An arginine on a strand of this Brassicaceae protease inhibitor lay between a hydrophobic patch and a helix, where the starting antibody Fv met it with both aromatic and charged side chains. Structures, and every verdict on whether an edit raised, lowered or preserved binding, were computed rather than measured.

Target: MSSECAGKNSWPELLGTNGDYAASVIERENSRVDAMVILDGTPVTGDFRCDRVRVRVNRNRIVVQVPTTG

Starting Fv: VH: EVQLVESGGGLVQPGGSLRLSCAASGFTIEKYWTHWVRQAPGKGLEWIGEIQVESGFLNVHEKFKDRFTISVDKAKNSAYLQMNSLRAEDTAVYYCTRTVRRRSVYRRLDVWGQGTLVTVSS VL: DIQLTQSPSSLSASVGDRVTITCRASESVSINDVNFLQWYQQKPGKAPKLLIYAGSTLQSGVPSRFSGSGSGTDFTLTISSLQPEDFATYYCQQTFMIPTFGQGTKLEIK

Structure prediction before any mutation:
Amino acid sequence: MSSECAGKNSWPELLGTNGDYAASVIERENSRVDAMVILDGTPVTGDFRCDRVRVRVNRNRIVVQVPTTG
Amino acid sequence: EVQLVESGGGLVQPGGSLRLSCAASGFTIEKYWTHWVRQAPGKGLEWIGEIQVESGFLNVHEKFKDRFTISVDKAKNSAYLQMNSLRAEDTAVYYCTRTVRRRSVYRRLDVWGQGTLVTVSS
Amino acid sequence: DIQLTQSPSSLSASVGDRVTITCRASESVSINDVNFLQWYQQKPGKAPKLLIYAGSTLQSGVPSRFSGSGSGTDFTLTISSLQPEDFATYYCQQTFMIPTFGQGTKLEIK
Repeated sequence: MSSECAGKNSWPELLGTNGDYAASVIERENSRVDAMVILDGTPVTGDFRCDRVRVRVNRNRIVVQVPTTG
Repeated sequence: EVQLVESGGGLVQPGGSLRLSCAASGFTIEKYWTHWVRQAPGKGLEWIGEIQVESGFLNVHEKFKDRFTISVDKAKNSAYLQMNSLRAEDTAVYYCTRTVRRRSVYRRLDVWGQGTLVTVSS
Repeated sequence: DIQLTQSPSSLSASVGDRVTITCRASESVSINDVNFLQWYQQKPGKAPKLLIYAGSTLQSGVPSRFSGSGSGTDFTLTISSLQPEDFATYYCQQTFMIPTFGQGTKLEIK
């Protein structure tokens, strides 16, 4: 479900990086998205949005899942 | 004006419990990162933990996680530090502080309360 | 945790002096050109006050005599011309991982 999201929609290069850094890169590279750092395992809504990227991090704030729009 | 005010400090016996409050004014606490930092007399600064309600992010340092809990009451625009099983080494001034924005890339601590003193002594 | 070691632990200086304080991290606190390193000033009985963030960016309202430099593991705070109100304890802080502070540097009047 990614056909109509404008701009970059996936950041595989940010896996293993600092989550705060990753969020800033995401918002710089696609000004239409809101990137929010969340702790891995946090329950989230099941809806899909093109203006949202969830940046999943471990307790050391390291990205553990490829950030994507959704 | 933007402000944080701690309260609830005082004298407590070892093994006791205490809840510190951090009242925010001039901004909505749930949209920012709230941190707790302590400073033992004559010593340096020690990070305790952080909470961001909007994202559900709660992280307390491993050193404290068995005894300390952080929470926010949105209706009162306040954060809390619940401290249990207190020890003499927990004697310190306790500060609440915030990161500039909920999406701050640097987690810089731009607003600090005045601190509240907790003394753990028999 | 990332350890931050400040040097010196204390120093004495006169009004008008140029002062430098260093902060060394046990591992890098930088990614690309982004530095996760802050400096704070603390006077006795007061809360810390943010001076510098991101290694070198001056916080709003902080005098331009304060500057920060460095990257990776080595950072420096400089006060170009010391003023009477600058006598305080200075702390570095990293936020690359779980936040930690340096042990502090006490700056005293000579």

Numbering is sequential along each chain, with no antibody scheme applied. Binder residues carry VH or VL, and the rest belong to the target.

That arginine, Arg61, formed a salt bridge with VH Glu50 and lay against VH Trp33, VH Phe57 and VH Arg107. CDR-H3 offered arginines to Asp20, Glu27 and Asp34, while the VL loops gathered around Asn18 and Tyr21.

## Variant 1

With VH F57L, V105K and R107K applied, predicted binding weakened sharply, and no reliable pose emerged. VH Phe57 in CDR-H2 had covered Val37, Ile38, Leu39, Val57 and Arg61, a surface leucine may be too small to span. In CDR-H3, lysines replaced both the valine resting on the helix and the arginine paired with Asp20.

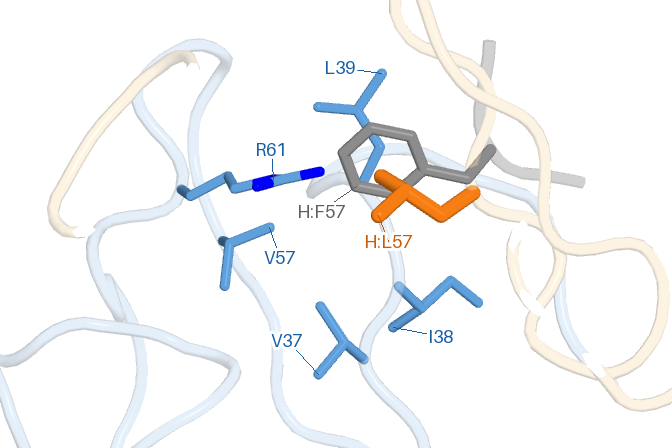
VH F57L beside target Val37, Ile38, Leu39, Val57 and Arg61, with the old side chain gray, the new one orange and target residues blue. Dashes in these pictures mark polar contacts in a single prediction; some don't hold up in repeat predictions, and the text doesn't count them.

## Variant 2

For VH F57E, S104H and R107N, expected binding was far weaker than the starting design's. The complex could not be modelled with confidence. Glutamate brought charge to a position facing hydrophobic side chains, and asparagine could not form a salt bridge with Asp20. VH Ser104 had made no lasting contact.

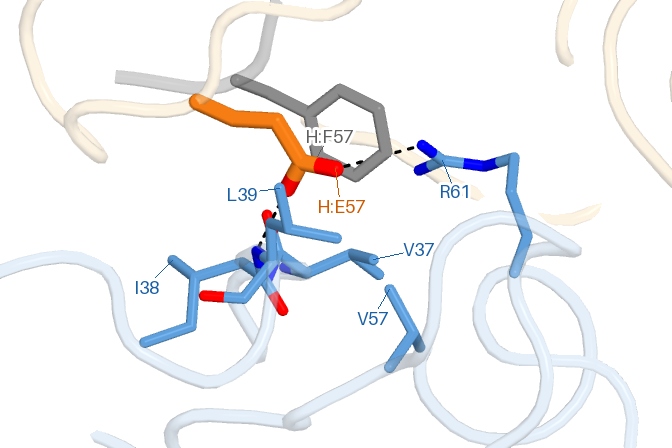
VH F57E with target Val37, Ile38, Leu39, Val57 and Arg61.

## Variant 3

The VH L58F, N59G and R107Y variant performed far worse in prediction than the starting design. No dependable pose was found, although VH Phe57 remained. VH Leu58 had only grazed Leu39, but the other edits removed side chains that had bonded to the Arg59 backbone and to Asp20.

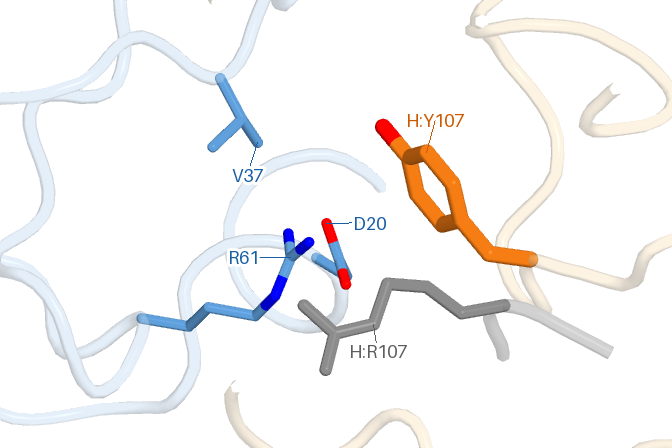
VH R107Y with target Asp20, Val37 and Arg61.

## Variant 4

When VH W33Y, VH S55N and VL I31Q went into the binder, predicted affinity rose greatly, making this the current lead. Each edit kept the old packing and added a hydrogen bond. VH Tyr33 in CDR-H1 bonded to Arg61. VH Asn55 reached beyond Met36 to the Val37 backbone, and VL Gln31 in CDR-L1 bonded to the Asn18 backbone while still touching Thr17 and Tyr21.

Amides suit exposed backbone because they both donate and accept hydrogen bonds, though no edit could be credited alone. VH Arg102 also gained bonds to Glu27 and the Val33 backbone, while a few contacts with Tyr21 and Val57 lapsed.

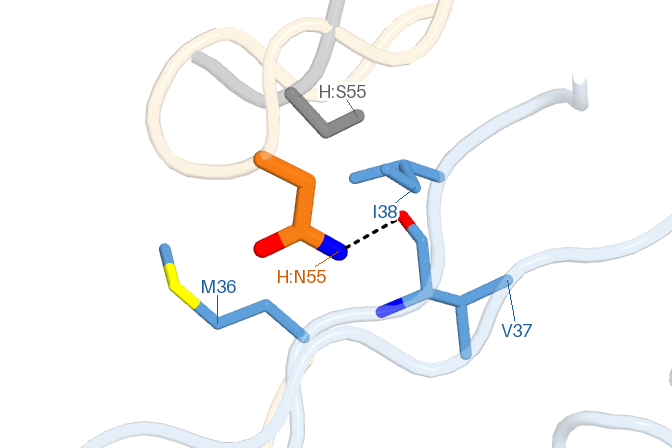
VH S55N with target Met36, Val37 and Ile38.

## Variant 5

Introducing VH G56N, VH R108Y and VL M97G into the current lead weakened modelled binding. VH Asn56 gained contacts with Thr42 and the Pro43 backbone, and VH position 108 stayed out of the interface. Glycine in CDR-L3, however, gave up methionine's packing on Asn60 and Ile62, and VH Arg102 lost its bonds to Glu27 and Val33.

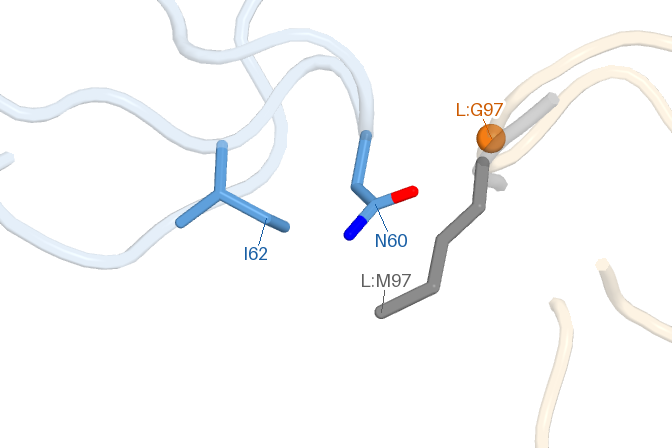
VL M97G with target Asn60 and Ile62.

## Variant 6

With VH Y33S, VH G56N and VL F96S applied, the predicted hold on the target weakened. VH Asn56 again touched Thr42, but both serines seemed too short to replace a ring. VH Ser33 lost Arg61, and VL Ser96 kept its backbone bond to Asn18 without packing on Asn18 or Ile62. The CDR-H3 salt bridges were also rearranged.

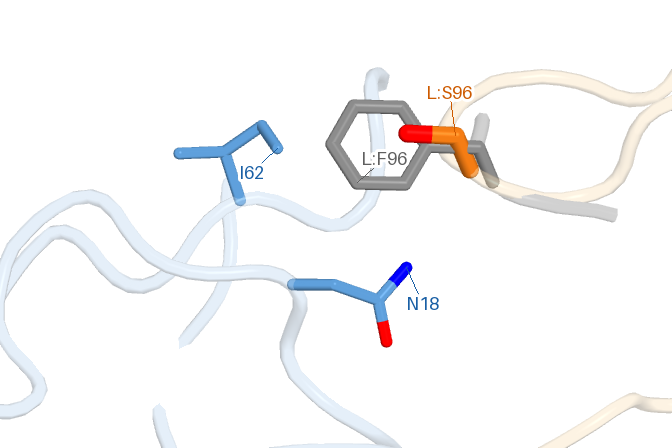
VL F96S with target Asn18 and Ile62.

## Variant 7

For VH N55S, VH R103Y and VL Q31E, expected binding fell far below the current lead's. VL Glu31 kept glutamine's contacts, and VH Tyr103 lost only glancing ones. Serine at VH 55 surrendered the Val37 backbone bond, and the salt bridge from VH Glu50 to Arg61 disappeared. Those losses offered the likelier explanation.

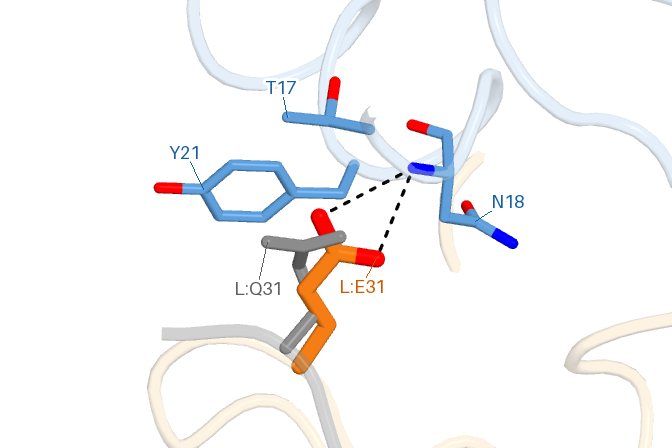
VL Q31E with target Thr17, Asn18 and Tyr21.

## Variant 8

The VH R102K, VH V105P and VL M97G variant was predicted to perform on par with the current lead, which was retained. Lysine kept the salt bridges to Glu27 and Asp34 but not the Val33 bond, suggesting that charge could suffice there. Proline touched only Ser24, where valine had also met Asp20 and Tyr21. VL Gly97 again shed the packing on Asn60 and Ile62, with no net cost in this combination.

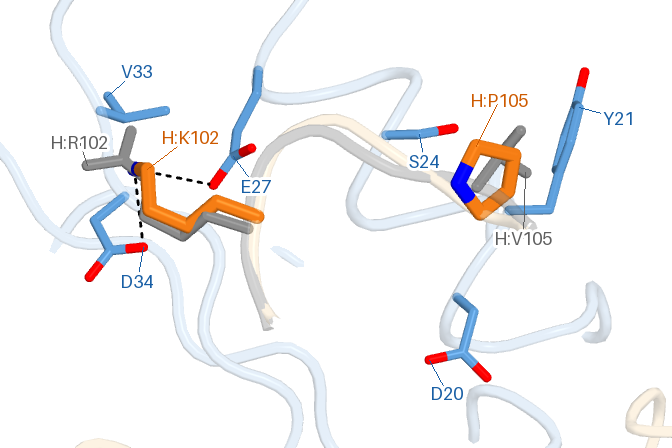
VH R102K and V105P with target Asp20, Tyr21, Ser24, Glu27, Val33 and Asp34.

## Variant 9

When VH V105I, VL N32Y and VL F96M went in, computed affinity fell. The larger isoleucine lost contact with Asp20. VL Tyr32 added Thr17 to its packing on Tyr21, but VL Gln31 lost Tyr21. VL Met96 kept the backbone bond to Asn18 without packing on Asn18 or Ile62, hinting that a flexible chain replaced the ring poorly.

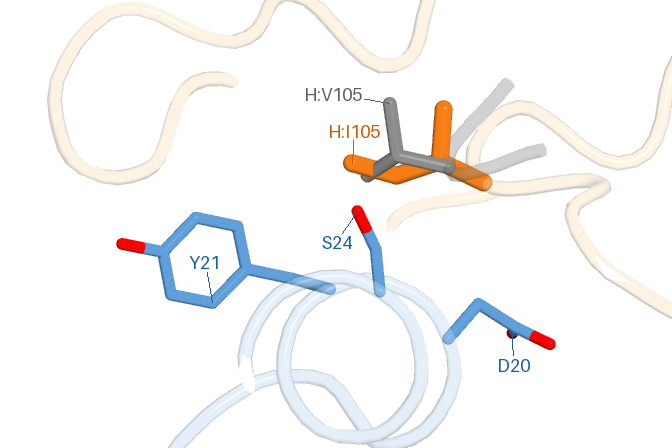
VH V105I with target Asp20, Tyr21 and Ser24.

## Variant 10

Introducing VH R101K, VL N32H and VL I98K greatly weakened predicted binding. The contacts did not explain so large a drop. VH Lys101 still paired with Asp34, VL His32 still lay on Tyr21, and VL position 98 remained marginal, although it now placed a positive charge near Arg59. Elsewhere, only the bond from VH Arg102 to Val33 vanished.

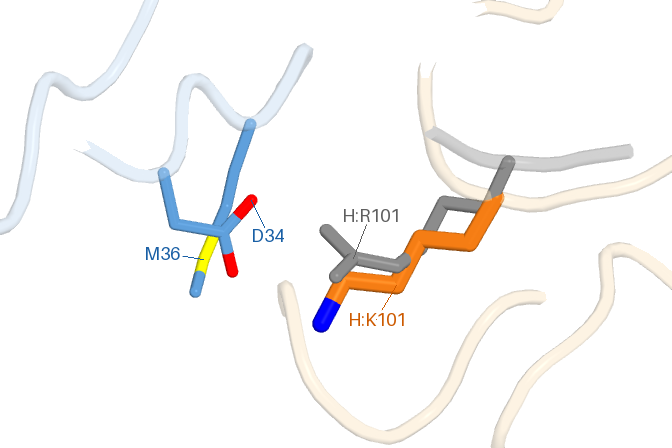
VH R101K with target Asp34 and Met36.

## Variant 11

With VH F57L, VH R101Y and VL F36A applied, modelled binding weakened severely, leaving no trustworthy pose. The edits removed a ring from the Val37 to Leu39 strand, a charge from beside Asp34 and a second ring from Asn18. Support had probably been withdrawn from several parts of the site at once.

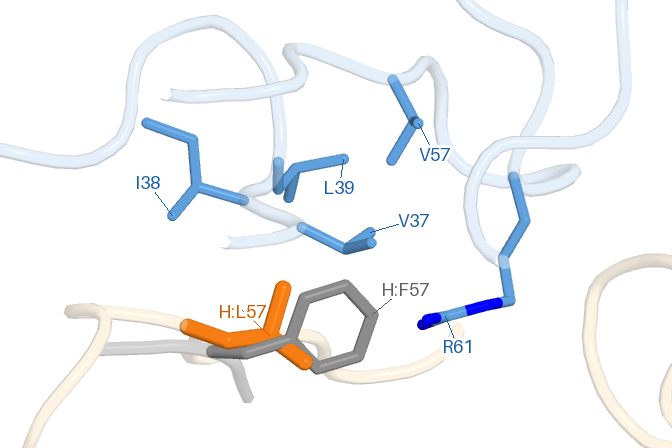
VH F57L with target Val37, Ile38, Leu39, Val57 and Arg61.

## Variant 12

For VH R102K, VH R103Y and VL N32G, expected binding was level with that of the current lead, which stayed in place. VH Tyr103 settled against Glu27, but VH Lys102 made no lasting contact and VL Gly32 only brushed Tyr21. The salt bridges from VH Arg101 to Asp34 and VH Arg107 to Asp20 also lapsed. Individual ion pairs appeared dispensable, perhaps because water competes for exposed charges.

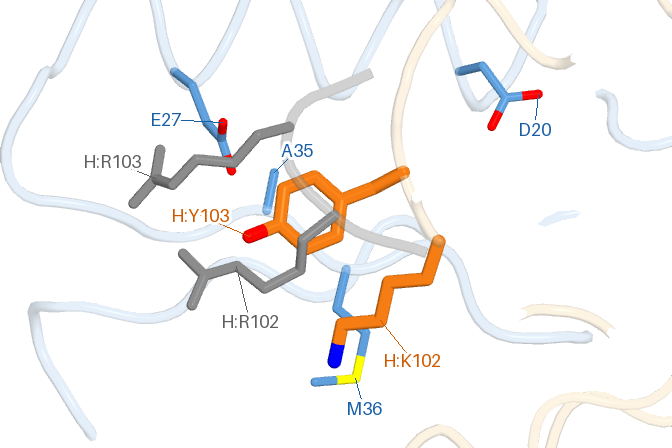
VH R102K and R103Y with target Asp20, Glu27, Ala35 and Met36, the old binder overlaid on the new pose.

## Variant 13

The VH Y33F, VH F57H and VL N32D variant performed far worse in prediction than the current lead. Its pose was unresolved. Phenylalanine lacked the hydroxyl available for bonding to Arg61, histidine offered the hydrophobic strand a smaller, more polar ring, and aspartate put charge where asparagine had touched Tyr21.

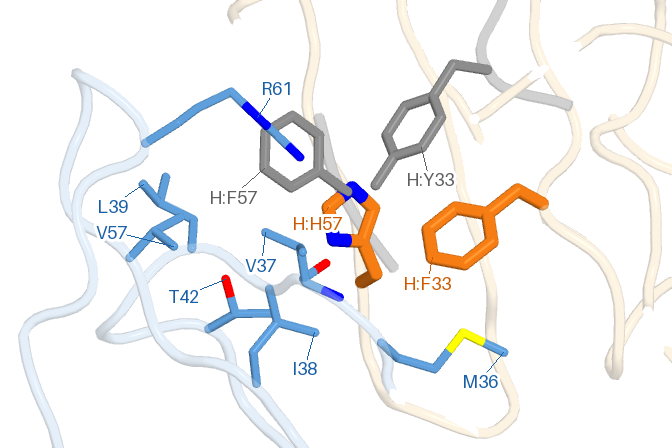
VH F57H and Y33F with target Met36, Val37, Ile38, Leu39, Thr42, Val57 and Arg61.

## Variant 14

When VH F57N, R103L and R107K went in, predicted affinity fell steeply. No convincing pose remained. VH Arg103 had been peripheral, so suspicion rested on the other two edits. Asparagine offered little nonpolar surface to Val37, Ile38 and Leu39, and lysine lacked the flat guanidinium group that may have let VH Arg107 lie against Arg61 despite their like charges.

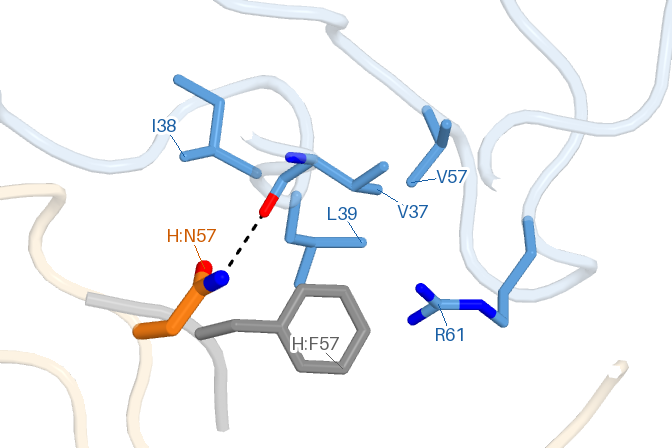
VH F57N with target Val37, Ile38, Leu39, Val57 and Arg61.

## Variant 15

Introducing VH E50D, VL F36K and VL F96L greatly weakened computed binding, and the Fv could not be placed reliably. Aspartate, one carbon shorter than glutamate, may have fallen short of Arg61. The VL edits removed both rings that had packed on Asn18, one of which had also touched Ile62.

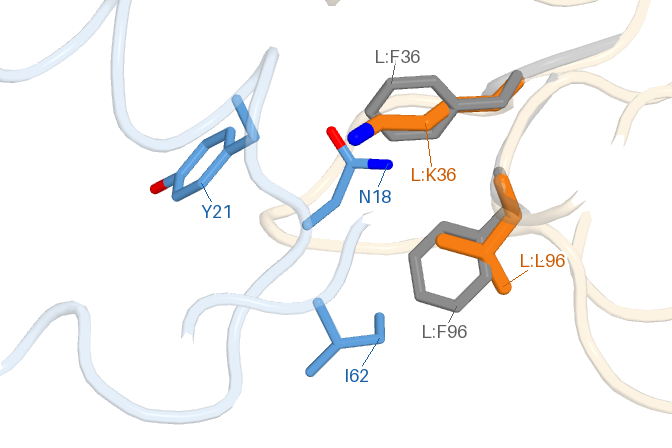
VL F96L and F36K with target Asn18, Tyr21 and Ile62, the variant overlaid on the earlier design's pose.

## Variant 16

With VH G56P, VL V34L and VL I98V applied, predicted binding persisted essentially unchanged, and the current lead was kept. VL Leu34 lay on Tyr21 as valine had, while VH Pro56 and VL Val98 only skimmed the target, like their predecessors. These positions seemed to tolerate modest nonpolar substitutions.

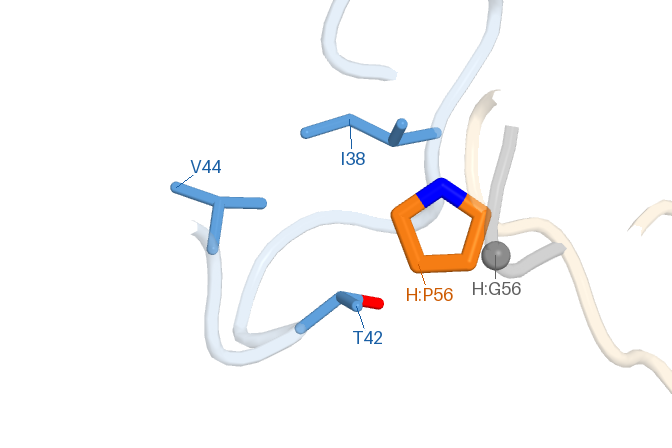
VH G56P with target Ile38, Thr42 and Val44.

## Variant 17

For VH R102K, V105P and L109F, expected binding was stronger than the current lead's, and all three edits were carried forward. VH Lys102 bridged Glu27 and Asp34, VH Pro105 rested on Tyr21 alone, and VL Gln31 traded Tyr21 packing for a bond to the Gly16 backbone.

Variant 8 had shared the first two edits without a gain, pointing to VH Phe109, the retention of VL Met97, or both. Like the leucine it replaced, VH Phe109 made no lasting target contact, so any benefit was presumably indirect, perhaps through the shape of CDR-H3.

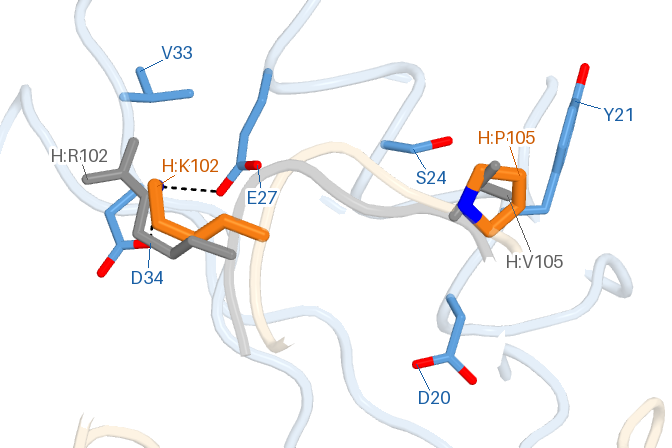
VH R102K and V105P with target Asp20, Tyr21, Ser24, Glu27, Val33 and Asp34.

## Variant 18

The VH Y33Q, VH R103Y and VL F36V variant was predicted to perform far worse than the current lead. VH Tyr103 extended arginine's contact with Glu27 to Ala23 and Ala35. But VH Gln33 scarcely reached Arg61, VL Val36 lost Asn18, and salt bridges to Arg59 and Asp34 disappeared. The added packing apparently could not offset these losses.

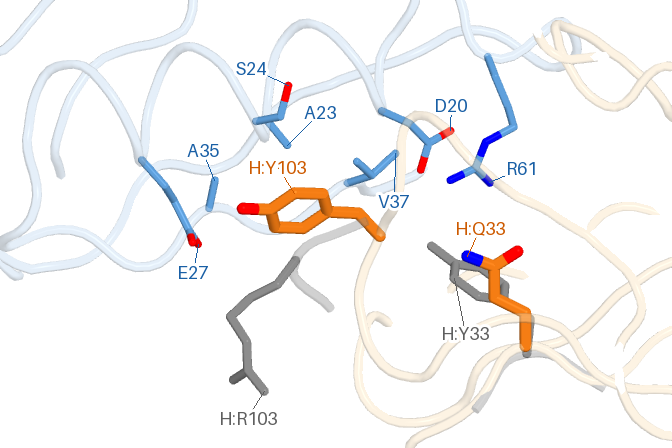
VH R103Y and Y33Q with target Asp20, Ala23, Ser24, Glu27, Ala35, Val37 and Arg61, the old binder overlaid on the new pose.

## What the site favored

Variant 17 was the best design overall, with a confidently modelled interface and predicted binding far stronger than at the start. It carried VH W33Y, S55N, R102K, V105P and L109F, together with VL I31Q.

Final Fv: VH: EVQLVESGGGLVQPGGSLRLSCAASGFTIEKYYTHWVRQAPGKGLEWIGEIQVENGFLNVHEKFKDRFTISVDKAKNSAYLQMNSLRAEDTAVYYCTRTVRKRSPYRRFDVWGQGTLVTVSS VL: DIQLTQSPSSLSASVGDRVTITCRASESVSQNDVNFLQWYQQKPGKAPKLLIYAGSTLQSGVPSRFSGSGSGTDFTLTISSLQPEDFATYYCQQTFMIPTFGQGTKLEIK

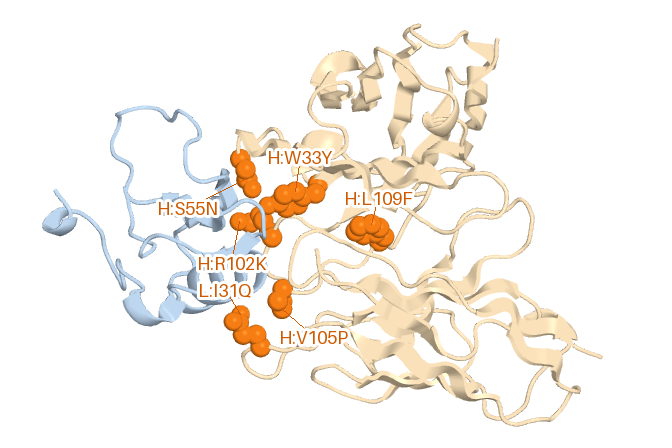
The final complex, target pale blue and binder pale orange, with side chains that differ from the start as orange spheres.

Because edits always came in groups, each preference remained an inference. The predictions favored phenylalanine at VH 57 over the hydrophobic strand, and tyrosine at VH 33, glutamate at VH 50 and arginine at VH 107 around Arg61. They favored amides at VH 55 and VL 31 for bonding to exposed backbone, and phenylalanines at VL 36 and VL 96 against Asn18. Positive charges at VH 101 and VH 102 suited the acidic patch of Glu27 and Asp34, though those salt bridges could lapse, and compact valine or proline at VH 105 suited the helix.

Above all, the predictions argued against replacing VH Phe57 or VH Arg107, since every variant that did so lost a reliable pose. They also disfavored giving up the rings beside Arg61 and Asn18, even when new contacts appeared at the edge of the site.